# Fitting an antibody to a Campylobacter DUF2018 protein

This antibody Fv covers the end of a helix, the following turn and strand, and part of the tail of a DUF2018 domain protein from Campylobacter. The surface mixes hydrophobic side chains, histidines, charges and exposed backbone.

Target: MISAYANTIMSIVKDEKSIKKDALFKRMNMKESEFNESLGFLHEHAFIRLEAISDGLFEAIIVHYEGN

Starting design: VH: EVQLVESGAEVKKPGASVKVSCKASGYTFTSYLMHWVRQAPGQRLEWMGWIRPIIGDAKYSQKFQDRVTITRDTSASTAYMELSSLRSEDTAIYYCARESRNSKLLSSGRGGSYLDYWGQGTLVTVSS VL: QSALTQPASVSGSPGQSITISCTGTSSDIGRYSYVSWFQQHPGKAPKLMLYDNRKRASGVSSRFSGSKSGNTASLTISGLQAEDEADYYCSSQLRGRIVVFGGGTKLTVL

Structures and outcomes alike come from computation, not from an assay. Numbering is sequential along each chain. Antibody residues are marked VH or VL, and unmarked residues are the target's. Each variant is built on and compared with the working design, the best so far.

## VH A58I + VL R95F

What happens when two loop residues become more hydrophobic?

Prediction: Binding is reduced. VH A58 grazed N68, and VL R95 sat near the similarly positive R49. Removing that repulsion looks attractive, but the variant has no reliable pose to explain the result.

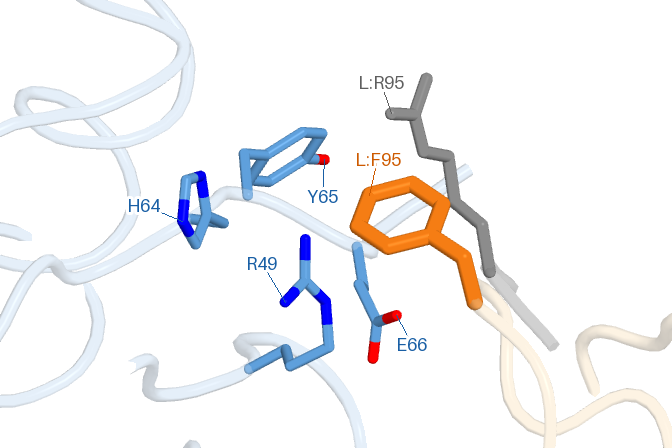
VL R95F near R49 and E66, with the old side chain gray, the new one orange and target residues blue. Throughout, dashed lines are the polar contacts of just the one model drawn; a bond that most other predictions lack is treated as absent in the text.

## VH Y32H + VH S100T + VL Q93E

Do positions with little target contact matter?

Prediction: The replacements are expected to help and are carried forward. Neither VH position makes steady contact, and VL E93 lands near the like charge of E66. The benefit may be indirect: VH R101 gains a salt bridge to E66 and a bond to the I48 backbone, while VL G96 and VL R97 lose hydrogen bonds.

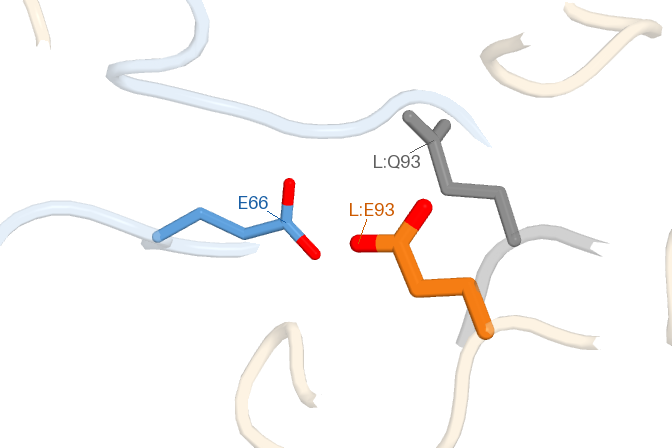
VL Q93E beside E66.

## VH I54R + VH L105V + VL R97K

Can a new charge accompany two conservative replacements?

Prediction: Modelled affinity decreases sharply, and the pose shifts. VH I54 lay against F41, H45 and F47; arginine bonds to the H45 backbone but keeps only the F47 packing. VH V105 reaches K21 and L39, while VL K97 trades an E66 salt bridge for proximity to positive R49.

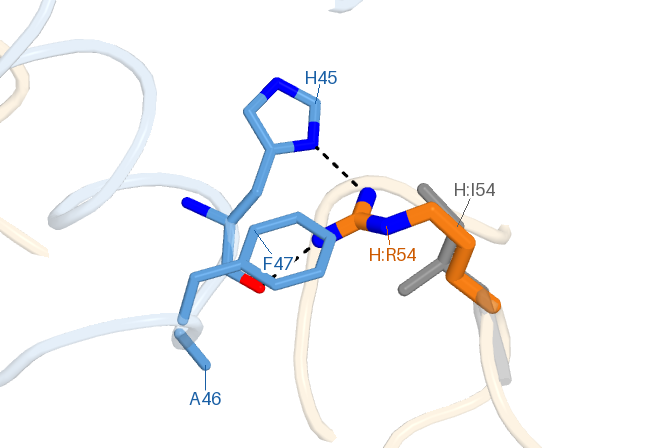
VH I54R near H45 and F47, with the old binder laid onto the new pose.

## VH R52Y + VH D57N

Will other polar groups serve in CDR-H2?

Prediction: The pair is predicted to destabilize the complex greatly, leaving no trustworthy pose. VH R52 hydrogen-bonded to the backbone of H45 and A46, and VH D57 to N68. Tyrosine probably cannot reproduce arginine's multiple hydrogen bonds, though either replacement could be responsible.

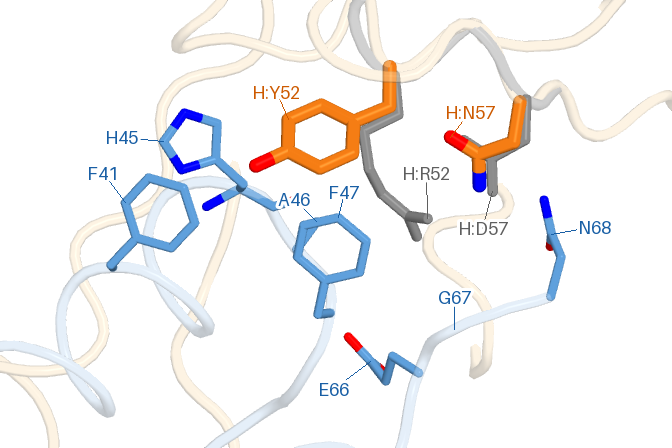
VH R52Y + VH D57N laid onto the earlier pose, near H45, A46 and N68.

## VH R110Y + VL R97Y

Can tyrosines stand in for two arginines?

Prediction: This is expected to hurt badly. VH R110 formed a salt bridge with E59, and VL R97 with E66. The neutral rings replace neither, merely brushing L50 and E66, respectively.

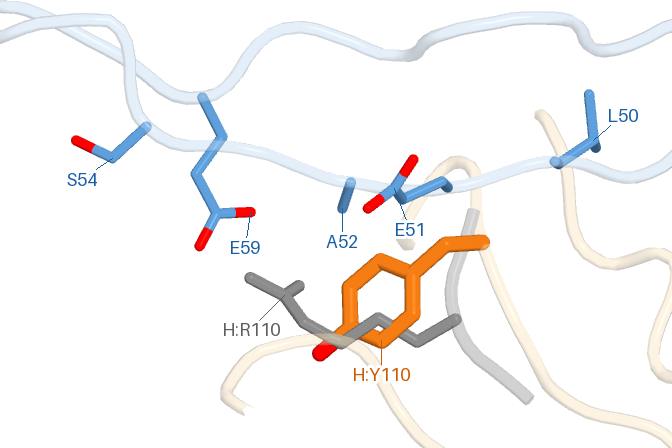
VH R110Y near L50, A52 and E59.

## VH I54V + VH L106P + VH G109T

What comes of trimming CDR-H2 and restricting CDR-H3?

Prediction: Computed binding is greatly reduced. VH V54 no longer reaches F41, and VH P106 loses light contact with K21 and N36. VH T109 exchanges glycine's backbone bond to A52 for contacts with E59 and I61, which apparently do not compensate.

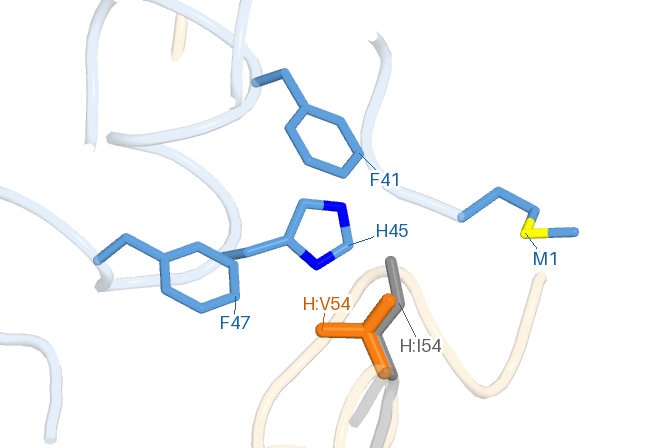
VH I54V beside F41, H45 and F47.

## VH I54D + VH N102S + VH G109I

How does an acid fare at the aromatic patch, alongside two CDR-H3 replacements?

Prediction: Expected affinity falls steeply, and the antibody sits differently. VH D54 leaves the patch for L57, plausibly because burying a charge is costly. VH S102 loses a faint H43 contact, and VH I109 moves from A52 to K21, N36, L39 and G40.

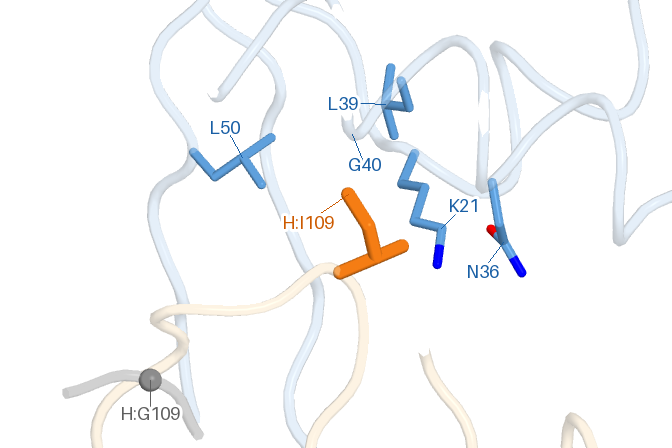
VH G109I near K21, N36 and L39, with the old binder laid onto the new pose.

## VH L33F + VH R52L + VH N102I

Does the target's turn suit a more hydrophobic partner?

Prediction: The modelled complex is strongly destabilized, with no dependable pose. VH L33 rested on H45 and A46, VH R52 bonded to their backbone, and VH N102 skimmed H43. Leucine's side chain cannot supply those bonds, a likely contributor.

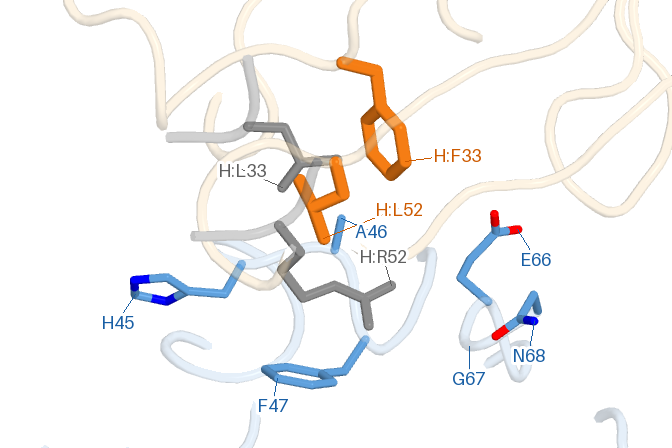
VH R52L + VH L33F around H45, A46 and F47.

## VH N102H + VL Y32E

What do a histidine and an acid do at the rim?

Prediction: Modelled binding is essentially unchanged, and the working design stays. VH H102 grazes H43 as asparagine did. VL E32 sits more closely against E51 than tyrosine, without evident benefit.

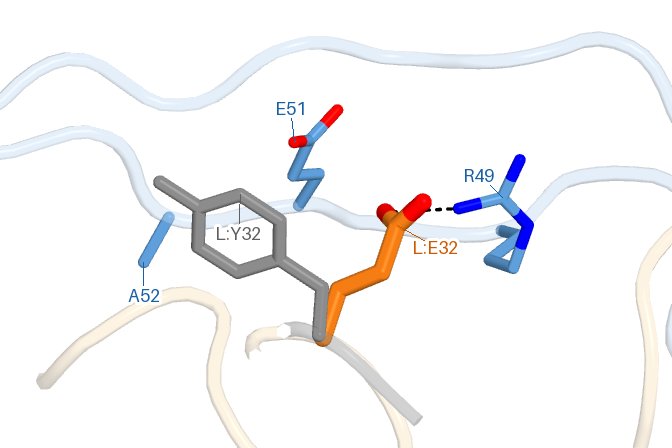
VL Y32E near R49, E51 and A52.

## VH S31W + VH L105H + VL R97V

Can added rings make up for a shorter CDR-L3 side chain?

Prediction: The combination is expected to hurt severely, and its placement is uncertain. VH S31 and VH L105 made only glancing contacts, whereas VL R97 lay against A46 and paired with E66. Losing that arginine is a plausible cause, but is not isolated.

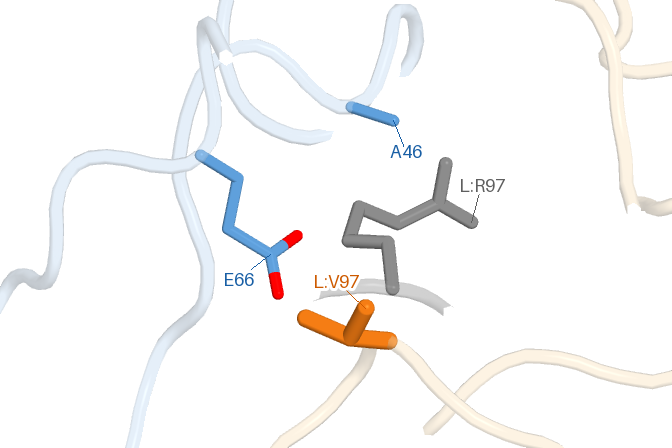
VL R97V beside A46 and E66.

## VH R110G + VL E93R + VL R97G

Can one new arginine cover for two removed?

Prediction: Computed affinity decreases. The glycines give up the salt bridges to E59 and E66. VL R93 has a suitable charge for E66, yet hardly reaches it.

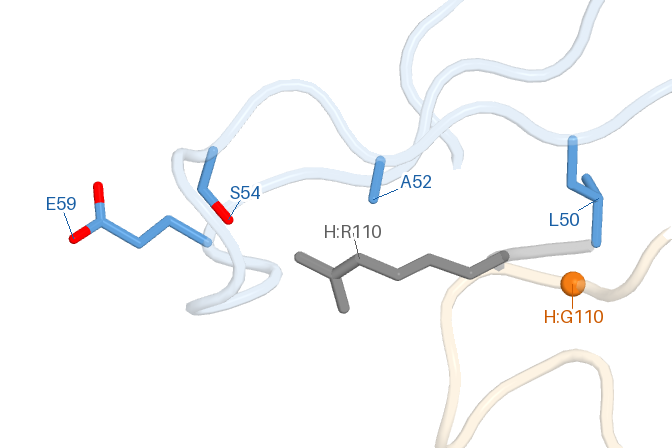
VH R110G near L50, A52 and E59.

## VH R101S + VH L106K

What if a positive charge moves along CDR-H3?

Prediction: The move is predicted to destabilize the complex. VH R101 engaged H43, A46, I48 and E66, while serine only skims H43 and E44. VH K106 stays peripheral. VL G96 and VL R97 regain hydrogen bonds, apparently too little to compensate.

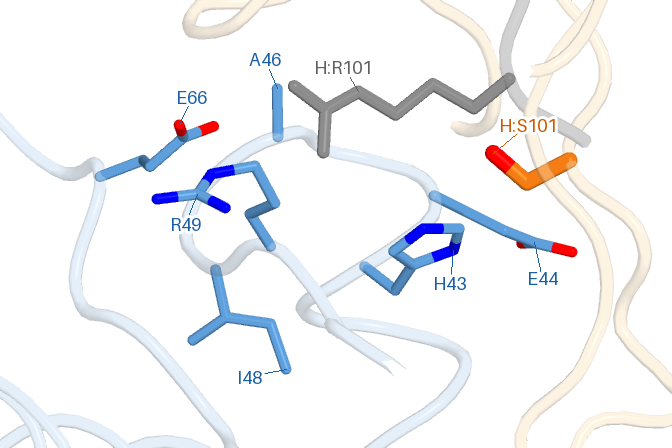
VH R101S near H43, E44 and E66.

## VH L106G + VH G109M + VL Y32R

What follows from relocating CDR-H3 bulk and adding a VL arginine?

Prediction: This is expected to hurt. VH M109 settles against H43 and L50 in place of the A52 backbone bond, while VH G106 and VL R32 make scant contact. Lost bonds to N68, I48 and E59 may outweigh the new packing.

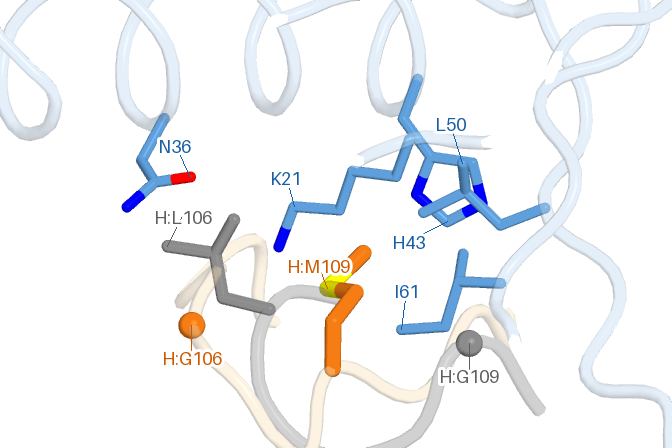
VH L106G + VH G109M near K21, H43 and L50.

## VH R101I + VH S108V + VH R110V

Can branched hydrophobic residues replace the CDR-H3 salt bridges?

Prediction: Computed binding is about level, so the variant is not kept. VH I101 rests on H43 and E44, VH V110 covers L50, A52 and I61, and VH V108 has no stable contact. VL R97 regains bonds to the H43 and I48 backbone. Together these seem to offset the missing salt bridges.

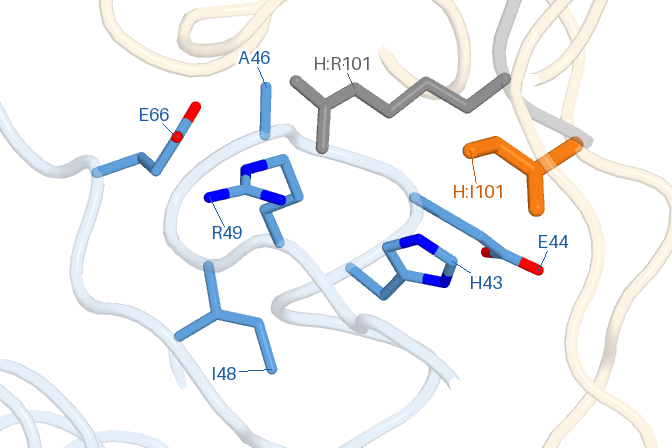
VH R101I near H43, E44 and E66.

## VH R101V + VL Y32D + VL L94I

How does valine fare here, together with two VL replacements?

Prediction: Modelled affinity increases, and this becomes the working design. VH V101 gives up the E66 salt bridge and lies against H43 and E44. VL R97 bonds to the H43 backbone, VH S103 bonds to E44, and VL R95 meets R49. VL D32 makes only light contacts and VL I94 no steady one, so the gain may reflect neighbors rearranging; no single replacement can claim it.

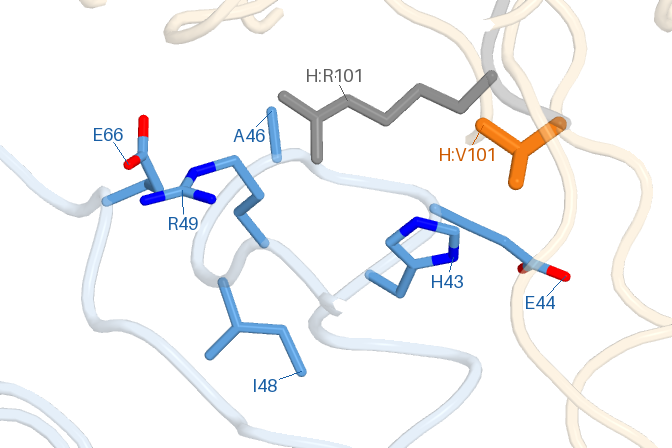
VH R101V near H43, E44 and E66.

## VH I54R + VH D57G + VL G96L

Will a more positive CDR-H2 work with a bulkier CDR-L3?

Prediction: Expected binding is much reduced, and no credible pose emerges. The replacements remove the isoleucine covering F41, H45 and F47 and the aspartate bonded to N68. VL G96 only brushed E66, so suspicion falls mainly on CDR-H2.

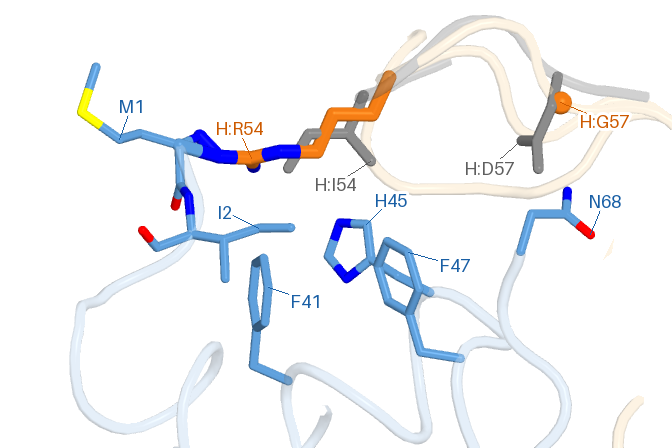
VH I54R + VH D57G near F41, F47 and N68.

## VH L33R + VH R110S

What if CDR-H1 gains an arginine as CDR-H3 loses one?

Prediction: The pair is predicted to destabilize the complex severely, leaving the pose unresolved. VH L33 fitted against H45 and A46, where a long, charged side chain may be unwelcome. VH R110, which in this working design touches L50 and bonds to its backbone, is also removed.

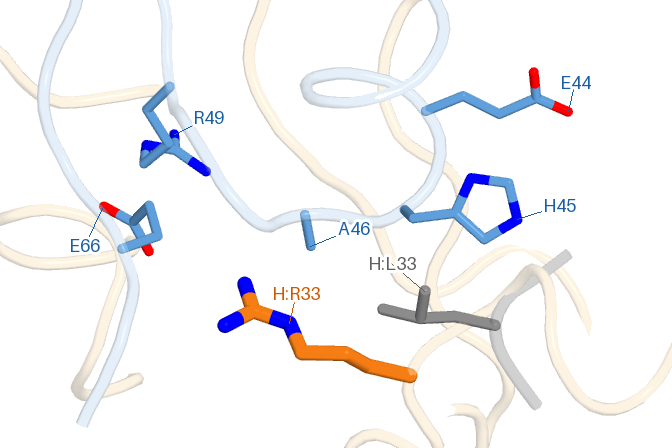
VH L33R beside H45 and A46.

## VH G111I + VL G96K

Is there room for side chains at two glycines?

Prediction: The pair is predicted to stabilize the complex and is kept. VH I111 turns a faint H43 contact into packing. VL K96 hydrogen-bonds to E66 through its backbone, and its charge may also suit that acid. Elsewhere, VL D32 gains a salt bridge with R49, and the charge of VL R95 no longer crowds R49.

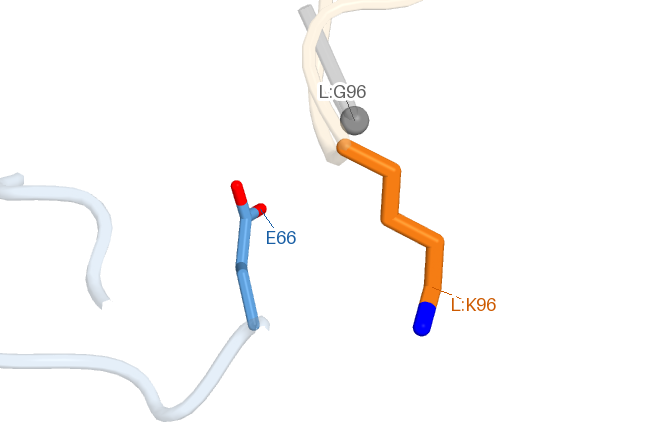
VL G96K beside E66.

## What this target wants from a binder

The best design carries VH Y32H + S100T + R101V + G111I and VL Y32D + Q93E + L94I + G96K. Its predicted binding is greatly improved over the start, with a confidently modelled interface.

Final design: VH: EVQLVESGAEVKKPGASVKVSCKASGYTFTSHLMHWVRQAPGQRLEWMGWIRPIIGDAKYSQKFQDRVTITRDTSASTAYMELSSLRSEDTAIYYCARETVNSKLLSSGRIGSYLDYWGQGTLVTVSS VL: QSALTQPASVSGSPGQSITISCTGTSSDIGRDSYVSWFQQHPGKAPKLMLYDNRKRASGVSSRFSGSKSGNTASLTISGLQAEDEADYYCSSEIRKRIVVFGGGTKLTVL

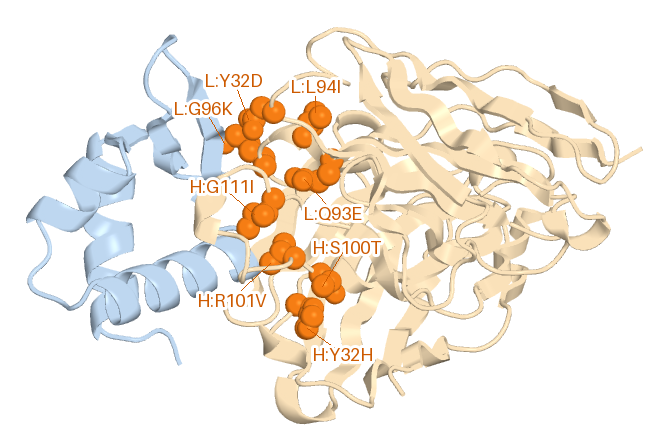
The final complex, with the target pale blue, the binder pale orange and changed side chains as orange spheres.

The predictions favor preserving the grip on H45, A46 and F47: aliphatic side chains at VH 33, 54 and 55, and VH R52 bonding to the target's backbone. VH D57 holds N68, while VL R97 reaches A46 and the H43 backbone.

Around H43 and E44, they favor branched hydrophobic residues at VH 101 and 111, with a hydrogen bond from VH S103 and VH L106 covering L39, G40 and L50 nearby. Aspartate at VL 32 complements R49, and lysine at VL 96 fits beside E66.

They disfavor replacing VH L33, VH R52, VH I54, VH G109 or VL R97, including putting a charge against the aromatic patch. Every variant altering one of these fares worse, though always with other replacements present, so each position's importance remains an inference.